Researcher: The target is an antitermination regulator from Eubacteriales, possibly just one domain of it. Where does my minibinder sit?

Target: MVNVIVLFPKSSDAKNIRNVLMRSGIEVTAVCTSGSQVIHRIGDLDEGLLVCGYKYSDMMYDELREYLPKDFAMLVVTSRTHLEELNISGVPCLPMPIKVYALVEKVQGMLAEIVLEKKRRRKKLRERTPEQKALIEEAKSIIMQNNGMTEAEAHSYLQKYSMDSGMNMVNTAKLILEVF

Starting binder: NDDDDDDERELEIVLRSMFRRAFGGPSPREERIVERLERFLRRRRFGRKVALRIFRYIIEMLRMERRRQRRQ

Structure prediction before any mutation:
């Protein structure tokens, strides 16, 4: 399931956006009023969409963007004066005042793209070469031998390392083999 | 590029400080592992935040290895 988080500094605005999305069949995982709340909440999440304003009490969208995992998308809803900046930066955006149909359509489209990219990534994993699979298995072996981990624990450790570093599993395995 | 070289030297200084703080008396094996890790990070030109995360993971693996050796 793809997570949807709503972030606006006014709680009423965030709740209104959540209600619009939920009436359209889009489940909202969390409603937040600060960038720090989002950072805490996404620590347990792999993928999702953040629907947010331009500025919050503790940071602005560009600062928050730096904390998002690569697979966590951002949609900024803001005044027309900020749209050119966001478009140049490649950040998806919608103008205020929010039109319900535009918000729902944009969010549905972005969620669909996240799902498609997830499928492409799974396809790539299934298409690993025998050499790439062997590297991953060798790296798991090193972790198991040196740290006393089970195969499942070593696999989970590599996956977490891969996600946190932004390296794919093959490159993470290469790091382990080169260093150890 | 001179600016890039200065940034990498600063990162290496921070990483060595972290290593010395984590291991008061590192083994020759641990020294070689950290040296290889520093070369890996330099070649790949990771951002500072990511490089520190990678370094911390390797340091934690070495700490777990020490703890396991004590139990044996």
């Amino acid at each position: 399931m793809v997570n949807v988080i709503v972030l606006f500094p006014k709680s009423s605005d965030a709740k209104n956006i959540r209600n619009v999305l939920m009436r359209s069949g889009i489940e909202v995982t969390a409603v937040c009023t600060s960038g720090s709340q989002v950072i805490h909440r996404i620590g347990d999440l792999d993928e999702g969409l953040l629907v947010c304003g331009y500025k919050y009490s503790d940071m602005m969208y560009d600062e928050l963007r730096e904390y998002l995992p690569k697979d966590f998308a951002m949609l900024v809803v803001t005044s027309r004066t900020h749209l050119e900046e966001l478009n140049i930066s490649g950040v998806p955006c919608l103008p205020m005042p929010i039109k319900v149909y535009a918000l729902v359509e944009k969010v549905q489209g972005m969620l669909a793209e996240i799902v498609l990219e997830k499928k492409r990534r799974r396809k790539k994993l299934r298409e690993r070469t025998p050499e790439q699979k062997a590297l991953i298995e060798e790296a798991k072996s090193i972790i198991m031998q040196n740290n006393g981990m089970t195969e499942a624990e070593a696999h989970s450790y590599l996956q977490k390392y891969s996600m946190d570093s932004g390296m794919n599993m093959v490159n993470t395995a290469k790091l382990i083999l080169e260093v150890f | 590029n001179d600016d890039d070289d200065d940034d990498e030297r600063e990162l290496e200084i921070v990483l060595r400080s972290m290593f010395r703080r984590a291991f008061g008396g590192p083994s020759p094996r641990e020294e070689r592992i950290v040296e290889r890790l520093e070369r890996f990070l330099r070649r790949r030109r990771f951002g500072r935040k990511v490089a520190l995360r990678i370094f911390r993971y390797i340091i934690e693996m070495l700490r777990m290895e020490r703890r396991r050796q004590r139990r044996q």

Modeller: Its second and third helices lie against the target's C-terminal helices and loops, roughly I143 to F180. Residues numbered above 100 are always the target's. All structures and binding changes here are computed, not measured.

Researcher: Binder F46, in a loop, rests against M167. Does F46N disrupt association?

Modeller: Yes, association is predicted to suffer. No reliable pose emerges, so I can only suggest that a small polar amide covers methionine poorly.

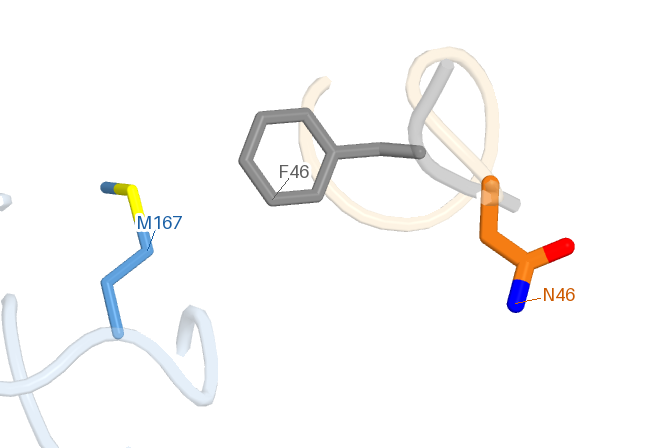
F46N near target M167, with the old side chain gray, the new one orange and target residues blue. Throughout, dashed lines are the polar contacts of just the one model drawn; some don't hold up in repeat predictions, and the text doesn't count them.

Researcher: Binder R68, in helix 3, hydrogen-bonds to the Q145 backbone and touches N147 and G148. Is R68Y worth synthesizing for tighter binding?

Modeller: Likely yes; it is predicted to bind better and becomes the best design so far. Tyrosine loses the hydrogen bond but lies across N146, N147 and G148, while binder M61 reaches I143. A flat ring probably suits this turn.

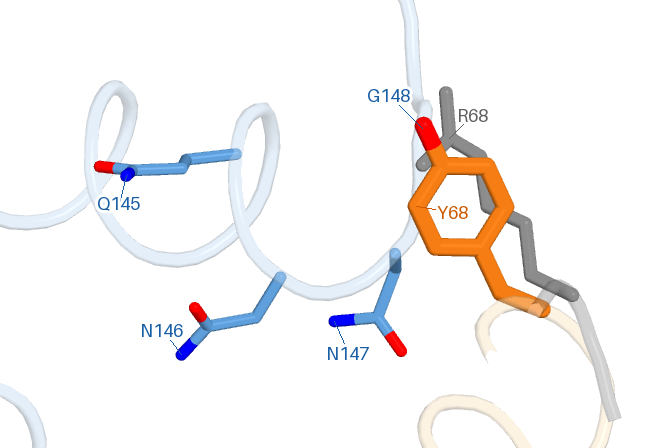
R68Y beside target Q145 to G148.

Researcher: Binder E65, one turn earlier, touches N146 and makes a backbone hydrogen bond with N147. Does E65L raise, lower or preserve binding?

Modeller: It lowers predicted binding. Leucine keeps only the N146 contact. These polar neighbours may prefer glutamate to a hydrophobic side chain.

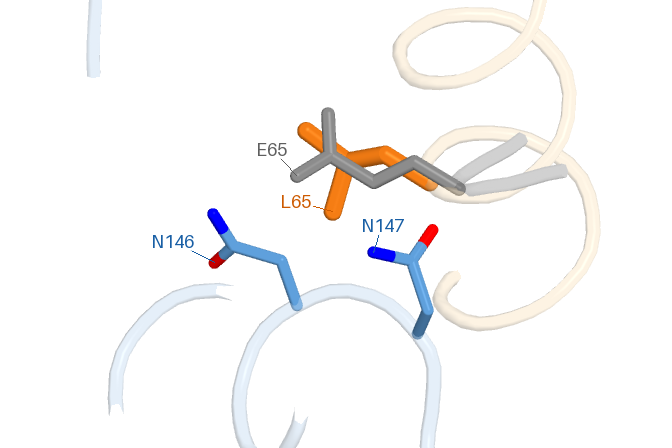
E65L beside target N146 and N147.

Researcher: Binder I58, midway along helix 3, contacts Y161 and F180. Can I58F be regarded as beneficial?

Modeller: No, in this design it is predicted to be detrimental. The ring adds V179, but binder M61 loses I143. The extra bulk may shift nearby packing.

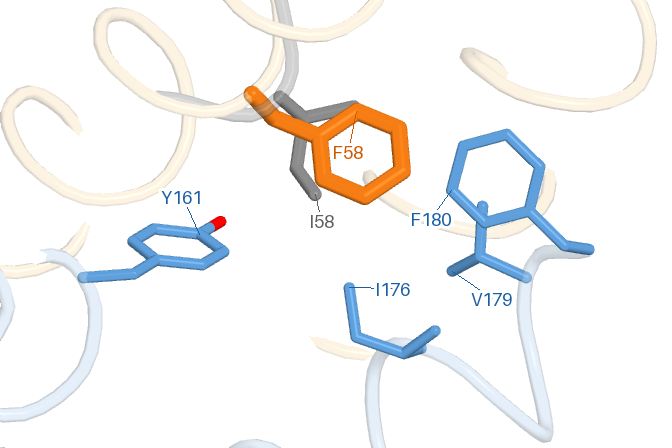
I58F among target Y161, I176, V179 and F180, with the old binder laid onto the new pose.

Researcher: Binder L62, also in helix 3, leans on F180. Where does L62Y land relative to the best design so far?

Modeller: Below it, in the predictions. Tyrosine still meets F180. Helix 2 gains contacts with E178, but binder R36 loses its hydrogen bond to V179 and I54 leaves S165, suggesting the larger residue nudges the binder.

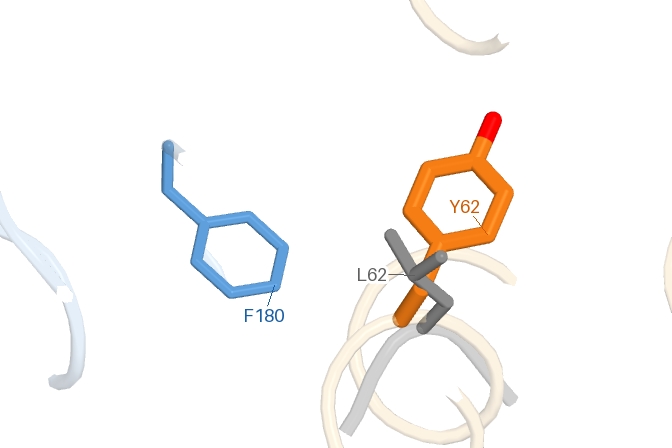
L62Y against target F180.

Researcher: Binder I54, in helix 3, touches Y161 and S165, with a backbone hydrogen bond to Y161. Plainly, does I54F help or harm?

Modeller: It harms predicted binding. Phenylalanine additionally reaches M167 and L175, but the hydrogen bond goes and binder I58 loses Y161. The ring may crowd that tyrosine.

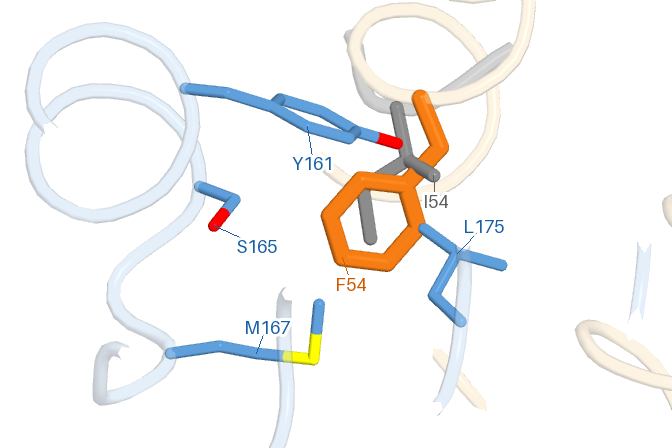
I54F among target Y161, S165, M167 and L175.

Researcher: Binder Y68 covers N146 to G148. Does Y68A disrupt association?

Modeller: Yes, modelled association weakens. Alanine only grazes N146 and N147, which suggests the ring's broad surface matters.

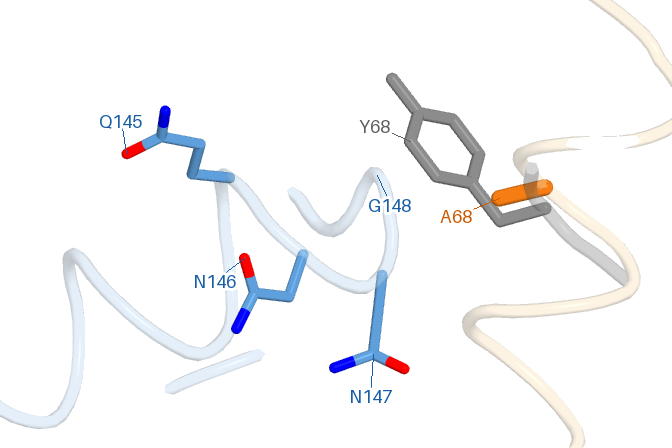
Y68A beside target Q145 to G148.

Researcher: Binder M61, in helix 3, nestles among I143, Y157, I176 and F180. Is the M61Y mutant worth making?

Modeller: No, it is expected to bind worse. Tyrosine hydrogen-bonds to N147 but loses I176. This hydrophobic pocket probably fits flexible methionine better than a rigid ring with a polar tip.

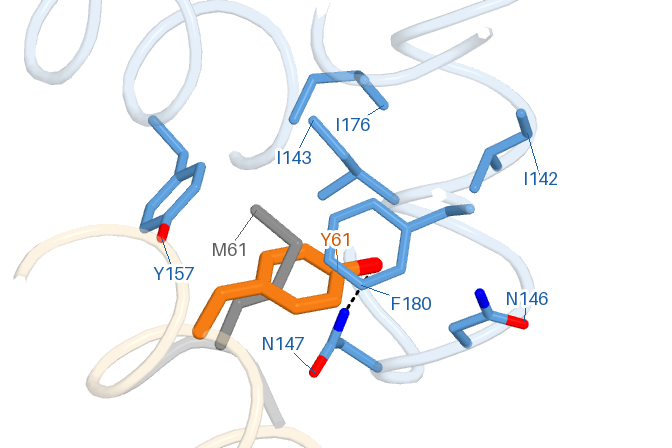
M61Y among target I143, N147, Y157, I176 and F180.

Researcher: Binder L37, in helix 2, sits against V179. Does L37Q raise, lower or preserve binding?

Modeller: The prediction is lower binding. Glutamine merely brushes Y161 and V179, and its amide is probably a poor partner for their nonpolar surfaces.

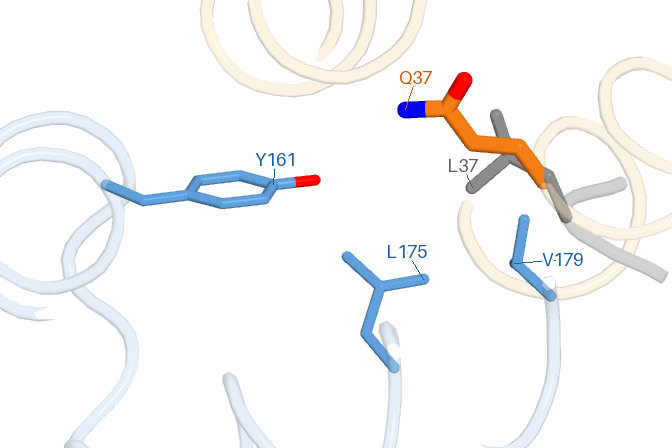
L37Q near target Y161, L175 and V179.

Researcher: Binder R48, early in helix 3, has no lasting target contact. Is R48K beneficial?

Modeller: No, it is predicted to be inconsequential, and arginine stays. Lysine keeps the charge and likewise finds no stable partner.

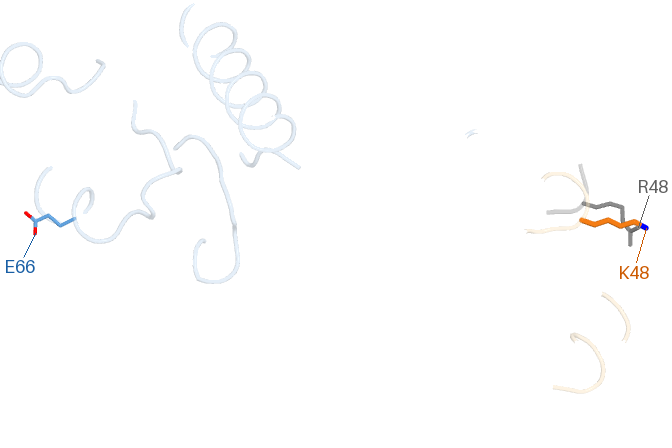
R48K with target E66.

Researcher: Binder V50, in helix 3, only skims S165. Where does V50Q land?

Modeller: Above the best design so far in predicted binding, so it is kept alongside R68Y. Glutamine hydrogen-bonds to the S165 backbone, probably supplying length and polarity that valine lacks. Binder I54 leaves S165, while I58 gains L175 and F40 gains E178.

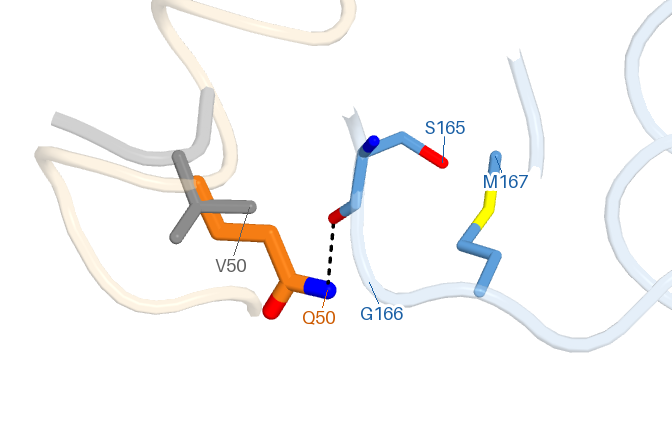
V50Q beside target S165, G166 and M167.

Researcher: Binder M61 still contacts I143, Y157, I176 and F180. Does M61E help or harm?

Modeller: It harms predicted binding greatly. Glutamate hydrogen-bonds to N147 and Y157 and keeps F180, but loses both isoleucines. Those bonds probably cannot repay the cost of burying a charge.

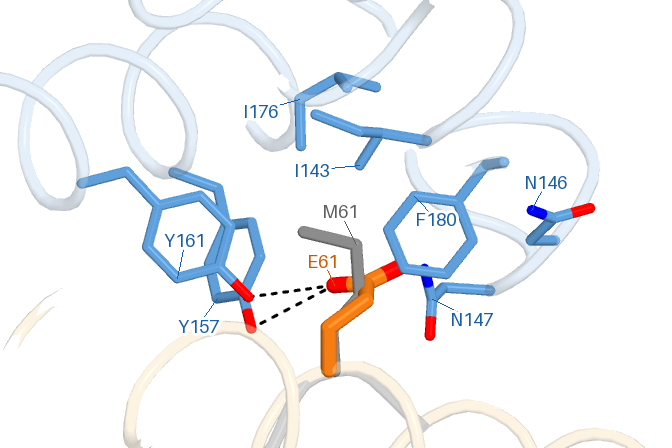
M61E among target I143, N147, Y157, I176 and F180.

Researcher: Does M61K, putting the opposite charge in that pocket, disrupt association?

Modeller: Yes, severely, according to the model. Lysine touches I143, Y157 and F180 and hydrogen-bonds to N147 and Y157, but I176 is lost, as is binder E65's bond to N147. The pocket seems to reject either charge.

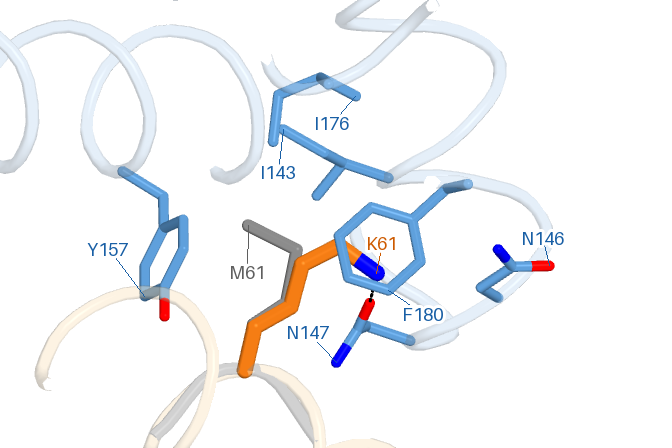
M61K among target I143, N147, Y157, I176 and F180, with the old binder laid onto the new pose.

Researcher: Binder Y68 still spans N146 to G148. Is Y68N worth synthesizing?

Modeller: No, weaker binding is predicted. Asparagine hydrogen-bonds to the N146 backbone and touches N147, but misses G148. Binder I58 loses L175 and M61 loses I143. Coverage appears to matter more here than a hydrogen bond.

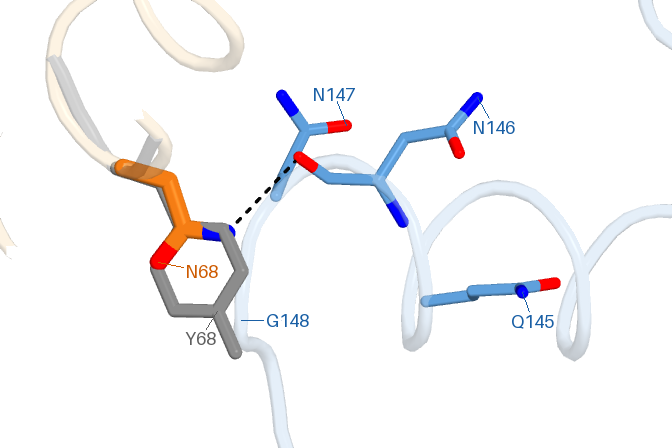
Y68N beside target Q145 to G148.

Researcher: Binder E65 retains its N146 contact and backbone bond with N147. Does E65Y raise, lower or preserve binding?

Modeller: It lowers predicted binding sharply. Tyrosine keeps both interactions, although binder M61 loses I143. The contacts don't explain so large a drop.

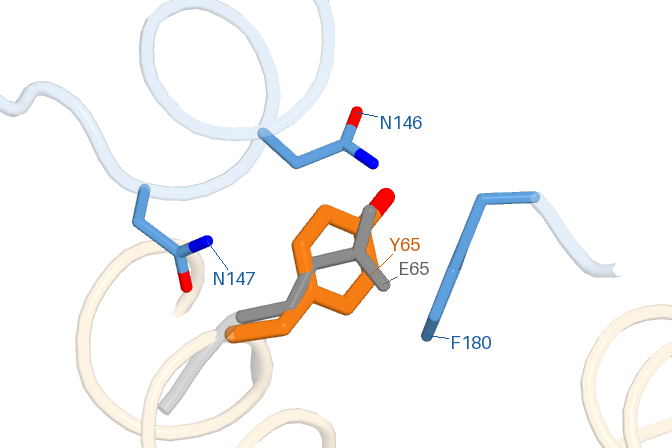
E65Y near target N146, N147 and F180.

Researcher: Binder R36, in helix 2, touches V179 and hydrogen-bonds to the backbones of E178 and V179. Is R36N beneficial?

Modeller: No, it looks inconsequential in the predictions and isn't kept. Asparagine retains both V179 interactions, and a new salt bridge from binder R44 to E178 may offset the lost bond.

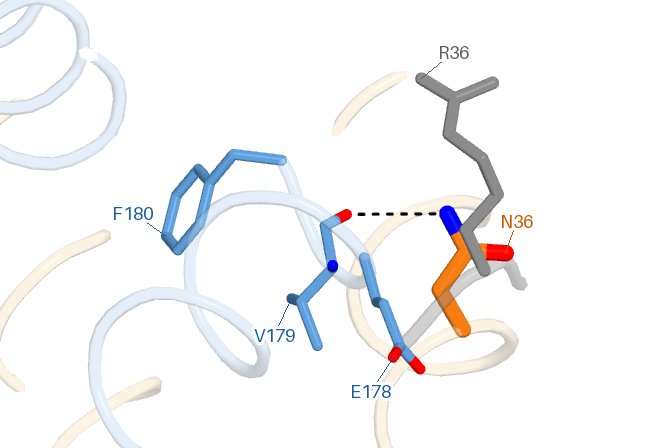
R36N beside target E178, V179 and F180.

Researcher: With Q50 in place, binder I58 contacts Y161, L175 and F180. Where does I58F land now?

Modeller: Above the best design so far in predicted binding, and it is carried forward. The ring keeps those partners and adds V179, though binder M61 again loses I143. Binder L37 gains L175, and Q50 and Q69 gain hydrogen bonds to the backbones of G166 and N146, respectively. Only V50Q distinguishes this mutant from the earlier I58F, so glutamine may seat the helix in a way that accommodates the ring.

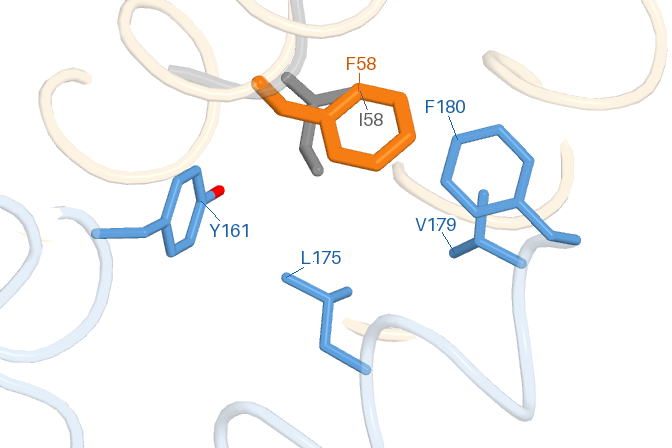
I58F among target Y161, L175, V179 and F180, with the old binder laid onto the new pose.

Researcher: Binder I33, in helix 2, rests on V179 and F180. Does I33V help or harm?

Modeller: Neither, really; predicted binding is about the same, so isoleucine stays. Valine reaches both residues, suggesting the extra carbon is dispensable.

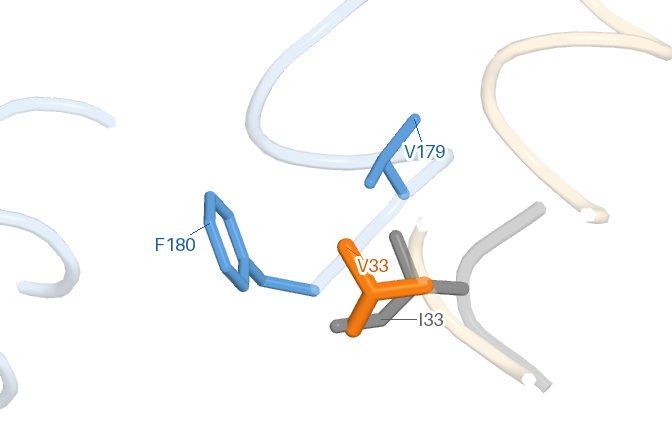
I33V against target V179 and F180.

Researcher: Which design is best overall?

Modeller: The one combining R68Y, V50Q and I58F. It is predicted to bind far better than the start, with a confidently modelled interface.

Final binder: NDDDDDDERELEIVLRSMFRRAFGGPSPREERIVERLERFLRRRRFGRKQALRIFRYFIEMLRMERRYQRRQ

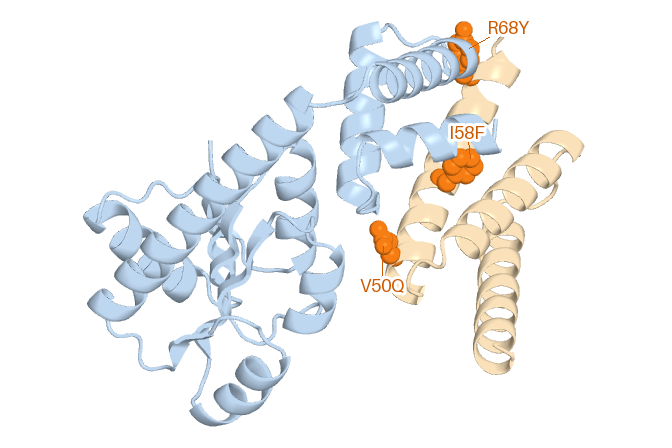
The final complex, with the target pale blue, the binder pale orange and side chains that differ from the start as orange spheres.

Researcher: So what does this target want from a binder?

Modeller: The predictions favor a hydrophobic core against target Y157, Y161, M167, L175, I176, V179 and F180. On the binder, that means flexible methionine at 61, aliphatic residues at 37, 54 and 62, and phenylalanine at 46. Phenylalanine at 58 is favored with Q50, but not with V50.

At the edges, they favor glutamine at 50 to reach the backbone of S165 and G166, tyrosine at 68 to cover N146 to G148, and glutamate retained at 65. Positions 33, 36 and 48 tolerate the substitutions tried.

They argue most strongly against a charge at 61 or tyrosine at 65. They also disfavor leucine at 65, rings at 54, 61 or 62, amides at 37 or 46, and small residues at 68. Extra hydrogen bonds don't appear to compensate for lost packing in the pocket around 61.